Scientist: The target is arsenate reductase ArsC from Gammaproteobacteria, possibly one domain of it: MMSKPHLIFICTENSARSLMAEAIAKHNFGDRFEVASAGTDPQHPDIRAMEAIKRHGLSVEGLRSKSLDEFAGLTMEYAIILCSKAKQECSEGLPAKHIMAWDFPDPKLGASDKAYDTTMHELSERIKMFVLLYDKQRSDKP
The binder is an 81-residue miniprotein, and this is the starting design: GESLYEEFKSALQQAEELLESLREQGEDSEELKEAIKIFDVIYDRFEEAAEDEDFDDEAIERAINRLIDMLEMLRFFISSQ

Computed backbone of the complex, before any changes:
């Protein structure tokens, strides 16, 4: 049995978007990927993000804000950067084979919980597409 | 100089070219068909918003950035085939 590839979601603070992405990917694709999230300057989990995760029927167990340094010595298969600003600044020096940037707005800047629910929905659709394309790539390589 | 509108319009044109290139390579997956539908929705919203002075620039920027990210993901998987 081959080990699962590592998939890491990165924001600066690891407080909202990356925790949401971790929760979604763990629930739907945790049998395919070793899923994590981290921050370059971790803070605390955003309470409204944690509530949005629960509203969408997902577990918040084990979610915490953590430094990329906790993954030192690992090479991730995929790193996905969710920063709302310069994507390249966050991607430099990451220990990953493949780096992507998905520029999602910071839901904290929204006027209501609606911004958090929108982010949850859009991340779910983006992660689903990623996995479908990943699976297709593997089946289409003869 | 180019405006933000022209930058977004250029990104949409690049998206259309990439989708057409995928189709010319014989790609005819459900994933590609869904990407084309998403592109069409974004394009229509962008054109409508450009004609309406009550346009919410944040909504267009959000949609364009999502399109660009989706296209980069598609390009990534195509280039690794």
């Amino acid at each position: 049995m081959m080990s699962k590839p590592h998939l890491i979601f990165i924001c600066t603070e690891n407080s909202a978007r990356s925790l949401m992405a971790e929760a979604i990917a763990k629930h739907n694709f945790g049998d395919r990927f070793e899923v994590a999230s981290a921050g370059t300057d971790p803070q605390h989990p955003d309470i409204r993000a944690m509530e949005a995760i629960k509203r969408h029927g997902l577990s918040v167990e084990g979610l915490r804000s953590k430094s990329l340094d906790e993954f030192a010595g690992l090479t991730m298969e995929y790193a996905i950067i969710l920063c709302s600003k310069a994507k390249q600044e966050c991607s430099e020096g990451l220990p990953a084979k493949h780096i992507m940037a998905w520029d999602f707005p910071d839901p904290k800047l929204g006027a209501s919980d609606k911004a958090y629910d929108t982010t949850m929905h859009e991340l779910s659709e983006r992660i689903k597409m990623f996995v479908l394309l990943y699976d297709k790539q593997r089946s289409d390589k003869p | 100089g180019e405006s933000l509108y022209e930058e977004f319009k250029s990104a949409l044109q690049q998206a259309e070219e990439l989708l057409e290139s995928l189709r010319e390579q014989g790609e005819d997956s459900e994933e590609l068909k869904e990407a084309i539908k998403i592109f069409d929705v974004i394009y229509d919203r962008f054109e409508e918003a450009a004609e309406d002075e009550d346009f919410d620039d944040e909504a267009i920027e959000r949609a364009i950035n999502r399109l660009i990210d989706m296209l980069e993901m598609l390009r990534f998987f195509i280039s690794s085939q």
Every structure and every shift in binding we discuss is a computer model's estimate for that variant, not a laboratory measurement.

Scientist: The first mutation is M73V, on the binder's third helix. What does Met73 touch beforehand, and what does valine do?

Colleague: For the starting design, our current lead, the model can't place the binder on the target reliably, so no contact of Met73 can be trusted. With Val73 the predicted affinity is lower, and the placement stays unreliable. Valine is shorter and less flexible than methionine, so lost reach is a possible reason, but no contacts confirm it. The current lead stays.

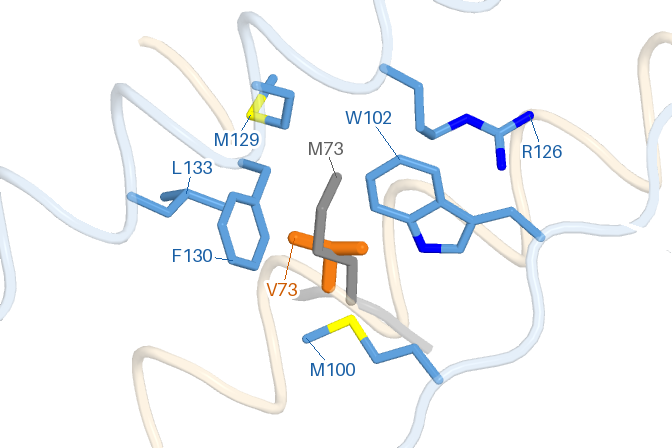
Close-up of M73V, with the old side chain in gray, the new one in orange and target residues including Met100, Trp102, Arg126 and Met129 in blue. Dashes in these pictures mark polar contacts in a single prediction; the description keeps to bonds found in a majority of the models.

Scientist: Next, two mutations together: E31N, near the start of the binder's second helix, and D69S on the third. Both remove a negative charge. Does that help?

Colleague: Neither Glu31 nor Asp69 has a dependable contact beforehand. The double mutant is predicted to bind worse than the current lead, and it gains no dependable contacts either. The result belongs to the pair; it can't say which change does the harm.

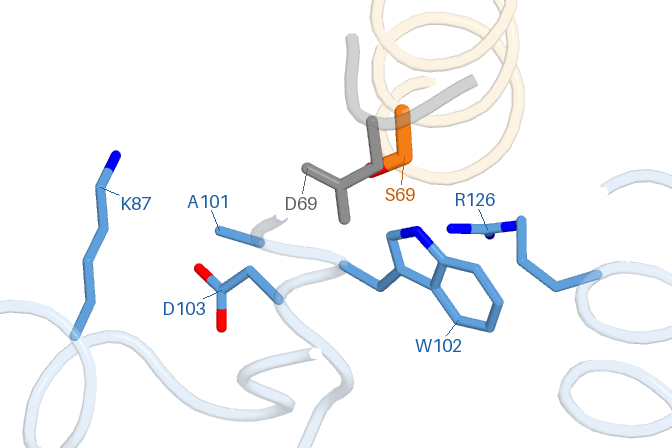
Close-up of D69S, with target residues Lys87, Ala101, Trp102, Asp103 and Arg126.

Scientist: Another pair: S29A, in the loop before helix 2, and F77V, near the end of helix 3. One trades a hydroxyl for a methyl, the other an aromatic ring for a small branched chain. How does it fare?

Colleague: The starting contacts of Ser29 and Phe77 are as uncertain as the rest. This mutant scores below the current lead in predicted binding, again without a trustworthy placement. Phe77 loses much more bulk than Ser29, but the two changes aren't separated, so the cause stays open.

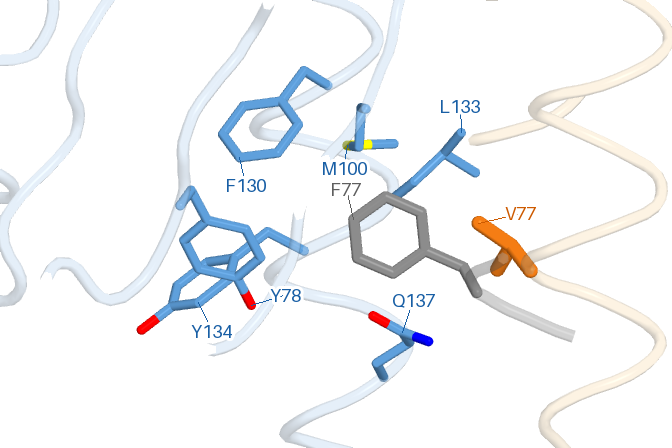
Close-up of F77V, with target residues including Tyr78, Met100, Phe130, Leu133 and Tyr134.

Scientist: Now E31N alone, still on the starting design. Asparagine is shorter than glutamate and uncharged. Does it stand up by itself?

Colleague: Its predicted affinity is lower than the current lead's. So this mutation is unfavorable without D69S beside it, though that doesn't clear D69S. Losing the negative charge may matter, but no reliable contact at Asn31 shows how.

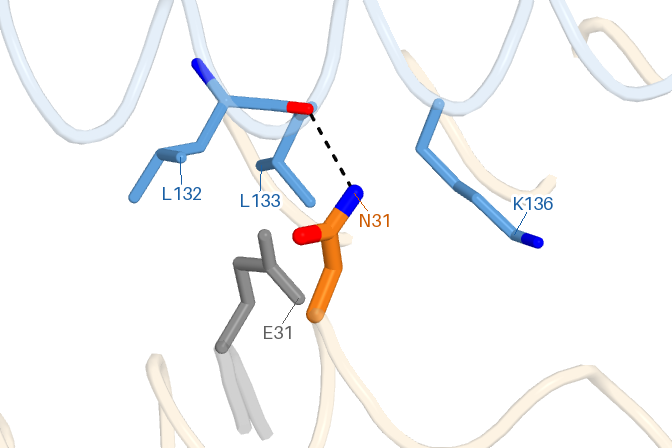
Close-up of E31N, with target residues Leu132, Leu133 and Lys136.

Scientist: Then E31D keeps the charge and shortens the side chain by one carbon. Is charge enough?

Colleague: Apparently not: Asp31 is also predicted to bind worse than Glu31. Since the charge is unchanged, the shorter reach is the natural suspect. That remains an inference, because neither version has a dependable set of contacts.

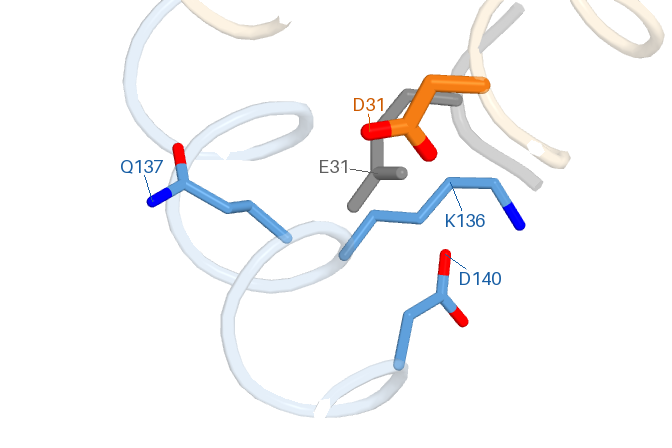
Close-up of E31D, the old binder laid onto the new pose, with target residues Lys136, Gln137 and Asp140.

Scientist: R62L, early in helix 3, comes with Q81L at the very end of the chain. Two polar side chains become greasy ones. What happens?

Colleague: Arg62 and Gln81 have no reliable contacts to lose, yet the mutant scores below the current lead in predicted binding. Leucine can't replace arginine's charge or glutamine's hydrogen bonding, but nothing in the modelled contacts ties the drop to either position.

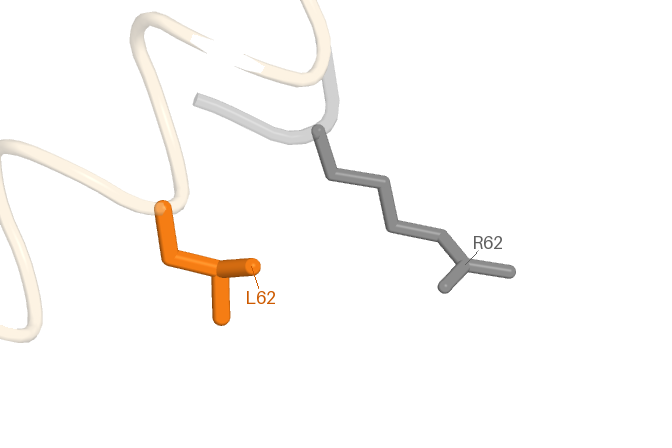
Close-up of R62L, the old binder laid onto the new pose, with no target residue close enough to be drawn.

Scientist: F76P puts a proline in helix 3 where an aromatic side chain was. Can the design take it?

Colleague: Phe76 has no trustworthy contact at this stage, and Pro76 gains none. The mutant is predicted to bind worse. Proline disrupts helices, so damage to the helix itself is a likely reason, alongside the loss of the ring.

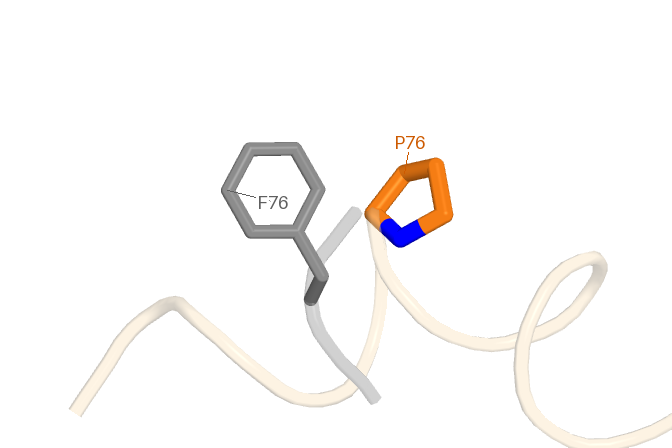
Close-up of F76P, the old binder laid onto the new pose, with no target residue close enough to be drawn.

Scientist: D69K and F77A come together on helix 3. The first reverses a charge, the second strips a phenylalanine down to a methyl group. What is the outcome?

Colleague: Lower predicted affinity than the current lead, with contacts still unreadable before and after. Both changes are drastic, and either could be responsible. Phe77 has now been made smaller twice, each time with a partner mutation and each time with a worse prediction.

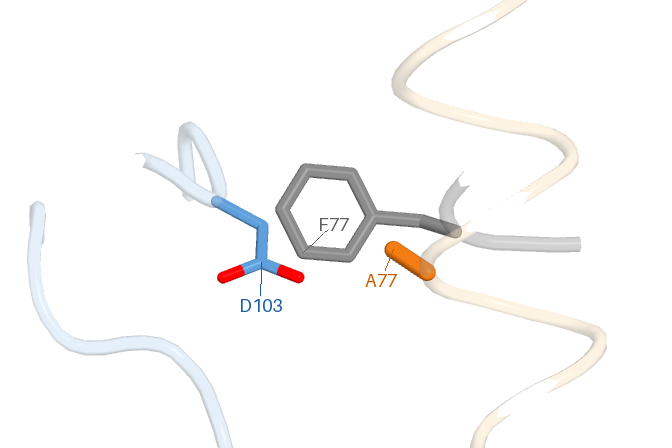
Close-up of F77A, the old binder laid onto the new pose, with target residue Asp103.

Scientist: Back to position 31, with E31R. This one is long, but positively charged. Does length rescue it?

Colleague: No. Arg31 is predicted to bind worse than Glu31, and its placement is no clearer. Asparagine, aspartate and arginine each lack either glutamate's charge or its length, so the position may want both. The contacts are too uncertain to prove it.

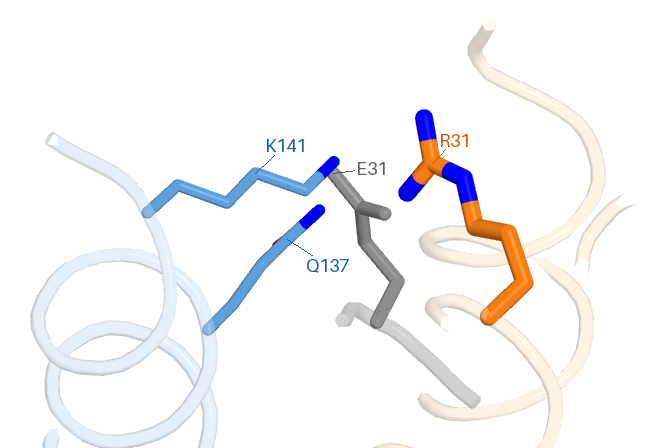
Close-up of E31R, the old binder laid onto the new pose, with target residues Gln137 and Lys141.

Scientist: E72A with F77E, both on helix 3: one negative charge goes and another appears in place of an aromatic ring. Does the swap pay?

Colleague: It scores below the current lead in predicted binding. Neither Glu72 nor Phe77 has a dependable contact to compare with. A charged side chain is a poor substitute for a greasy ring, which may contribute, but E72A is not tested apart from it.

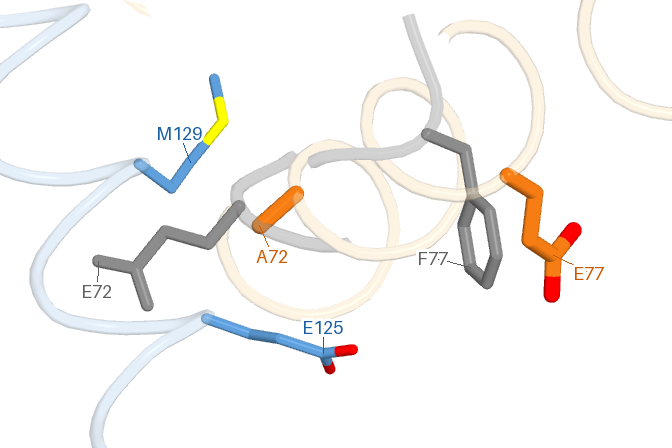
Close-up of F77E and E72A, the old binder laid onto the new pose, with target residues Glu125 and Met129.

Scientist: I78V sits in the loop just after helix 3 and removes a single carbon. Ile78, like the rest of the starting design, has no reliable contact. Does so small a change register?

Colleague: It registers strongly: predicted affinity is far higher, and the binder now has a placement whose contacts can be read. Val78 itself makes only a marginal contact with the target's Leu133, so its own contacts don't explain the size of the gain. I78V becomes the current lead.

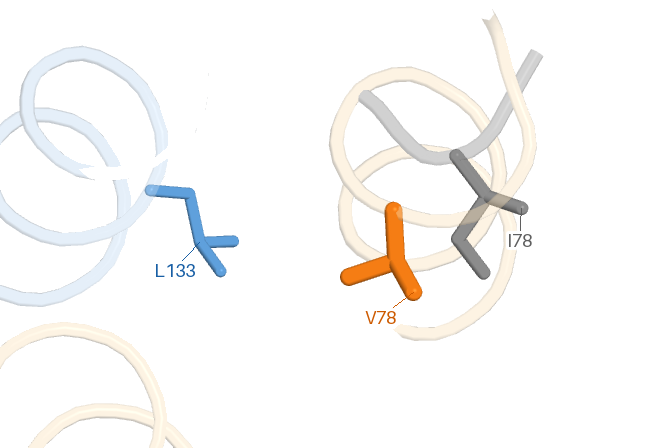
Close-up of I78V, with target residue Leu133.

Scientist: On that lead, S29N and D69S are made together. Ser29 lies against the target's Lys136. Asp69 touches Ala101 and Trp102, and its side chain hydrogen-bonds to the backbone of Asp103. Is giving that up wise?

Colleague: The pair is predicted to bind better, so it is the new current lead. Asn29 still rests on Lys136, while Ser69 now hydrogen-bonds to Arg126. The backbone of the binder's Arg66 also gains a hydrogen bond to Arg126. Moving a negative side chain away from Asp103 may help, but the two mutations share the credit.

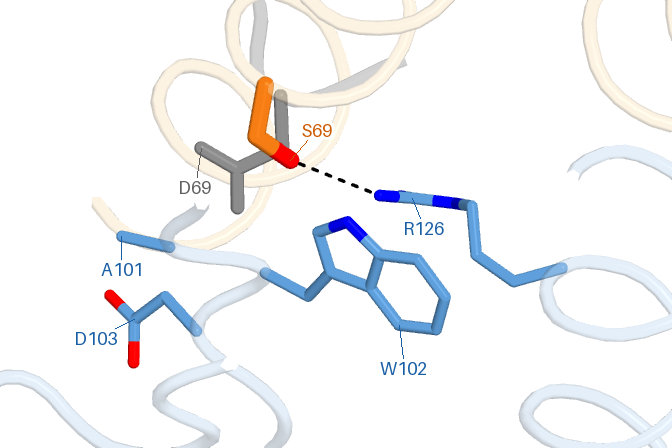
Close-up of D69S, with target residues Ala101, Trp102, Asp103 and Arg126.

Scientist: S69R then replaces the small serine that hydrogen-bonds to Arg126 with a long, positive side chain. Better reach, or trouble?

Colleague: Trouble, by the prediction: affinity is far lower, and the reliable placement disappears. Arg69 would bring a bulky positive charge close to the target's own Arg126, so repulsion and crowding are plausible reasons. Ser69 stays in the current lead.

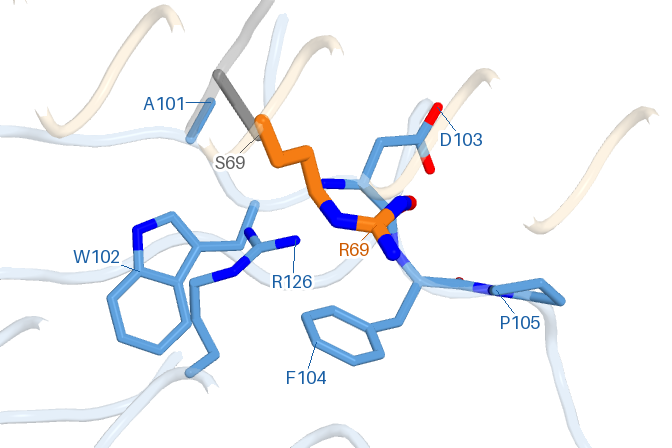
Close-up of S69R, with target residues including Trp102, Asp103, Phe104 and Arg126.

Scientist: E34K reverses a charge on helix 2. Glu34 touches the target's Leu132. Does the sign matter there?

Colleague: Hardly at all here; the predicted affinity is about the same. Lys34 still lies against Leu132, a contact that the carbon chain of either residue can supply and that doesn't depend on charge. With no gain, the current lead keeps Glu34.

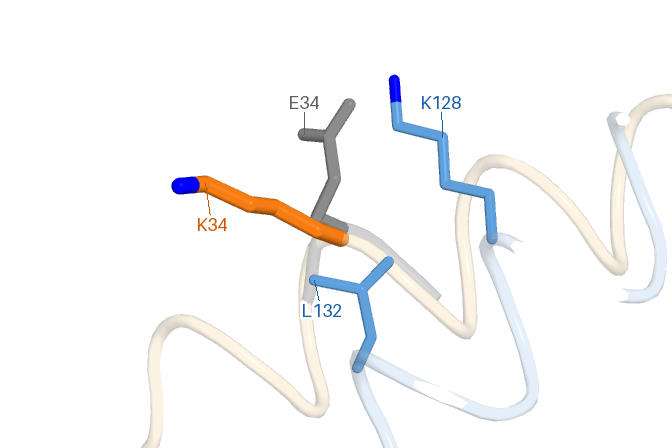
Close-up of E34K, with target residues Lys128 and Leu132.

Scientist: L74F, on helix 3, trades a branched chain for an aromatic ring. Leu74 already touches Met129 and Leu133. Is there more to gain?

Colleague: Yes, the mutant scores above its parent in predicted binding and becomes the current lead. Phe74 meets the same two residues, probably covering more greasy surface with its larger ring. Elsewhere, Glu34 forms a salt bridge with Lys128 and Ile42 reaches Met129, while Met73 loses its contact with Met100.

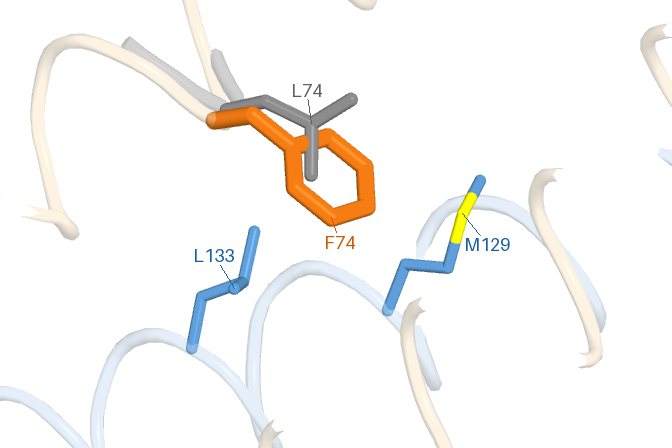
Close-up of L74F, with target residues Met129 and Leu133.

Scientist: F77W enlarges another aromatic residue. Phe77 touches Tyr78, Met100, Phe130, Leu133, Tyr134 and Gln137. Does a bigger ring help here as well?

Colleague: It is predicted to bind far worse, and the dependable placement is lost. Phe77 is already surrounded by target residues, so tryptophan is probably too large for the space. The current lead is unchanged.

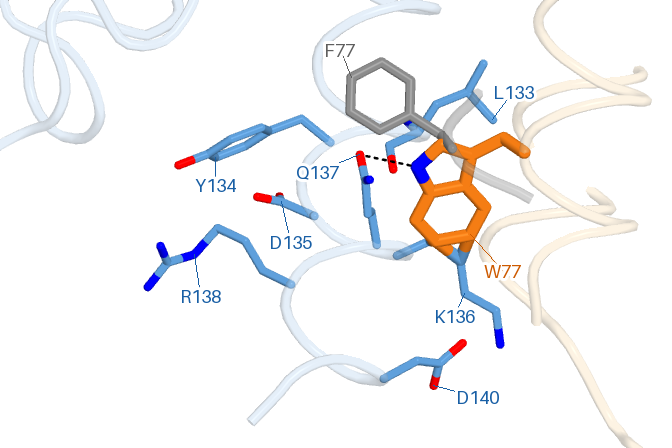
Close-up of F77W, with target residues including Leu133, Tyr134, Lys136 and Gln137.

Scientist: Which design comes out on top?

Colleague: The one that carries S29N, D69S, L74F and I78V. It is predicted to bind far better than the starting design, with a confidently modelled interface: GESLYEEFKSALQQAEELLESLREQGEDNEELKEAIKIFDVIYDRFEEAAEDEDFDDEAIERAINRLISMLEMFRFFVSSQ

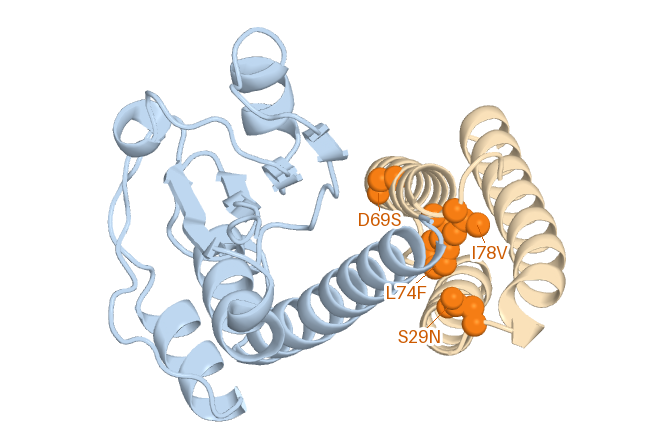
The whole final complex, with the target in pale blue, the binder in pale orange and the side chains that differ from the start as orange spheres.

Scientist: So what does this target want from a binder?

Colleague: The predictions favor two binder helices presenting a greasy face with charges around it. On helix 3, Met70, Met73, Phe74, Phe76 and Phe77 cover a patch that includes the target's Met100, Met129, Phe130 and Leu133. On helix 2, Ala35, Ile38 and Ile42 extend it along Glu125, Met129 and Leu132.

Size has to suit each spot. Position 74 gains from a larger ring, whereas position 77 favors phenylalanine: tryptophan alone is predicted to be far worse, and valine, alanine and glutamate all score lower, though each with a partner mutation. Proline at 76 is best avoided.

Charges should face their opposites. Arg45 pairs with Glu125, Arg66 with Glu122, and Glu34 with Lys128. Lysine at 34 looked neutral, but that was before the Lys128 salt bridge appeared. Near Arg126, position 69 favors a small polar serine over arginine, though serine's own gain came together with S29N.

Glutamate is the safest choice at 31, where three replacements score lower, all tested before the placement was reliable. Valine is strongly favored over isoleucine at 78, for reasons the contacts leave unexplained.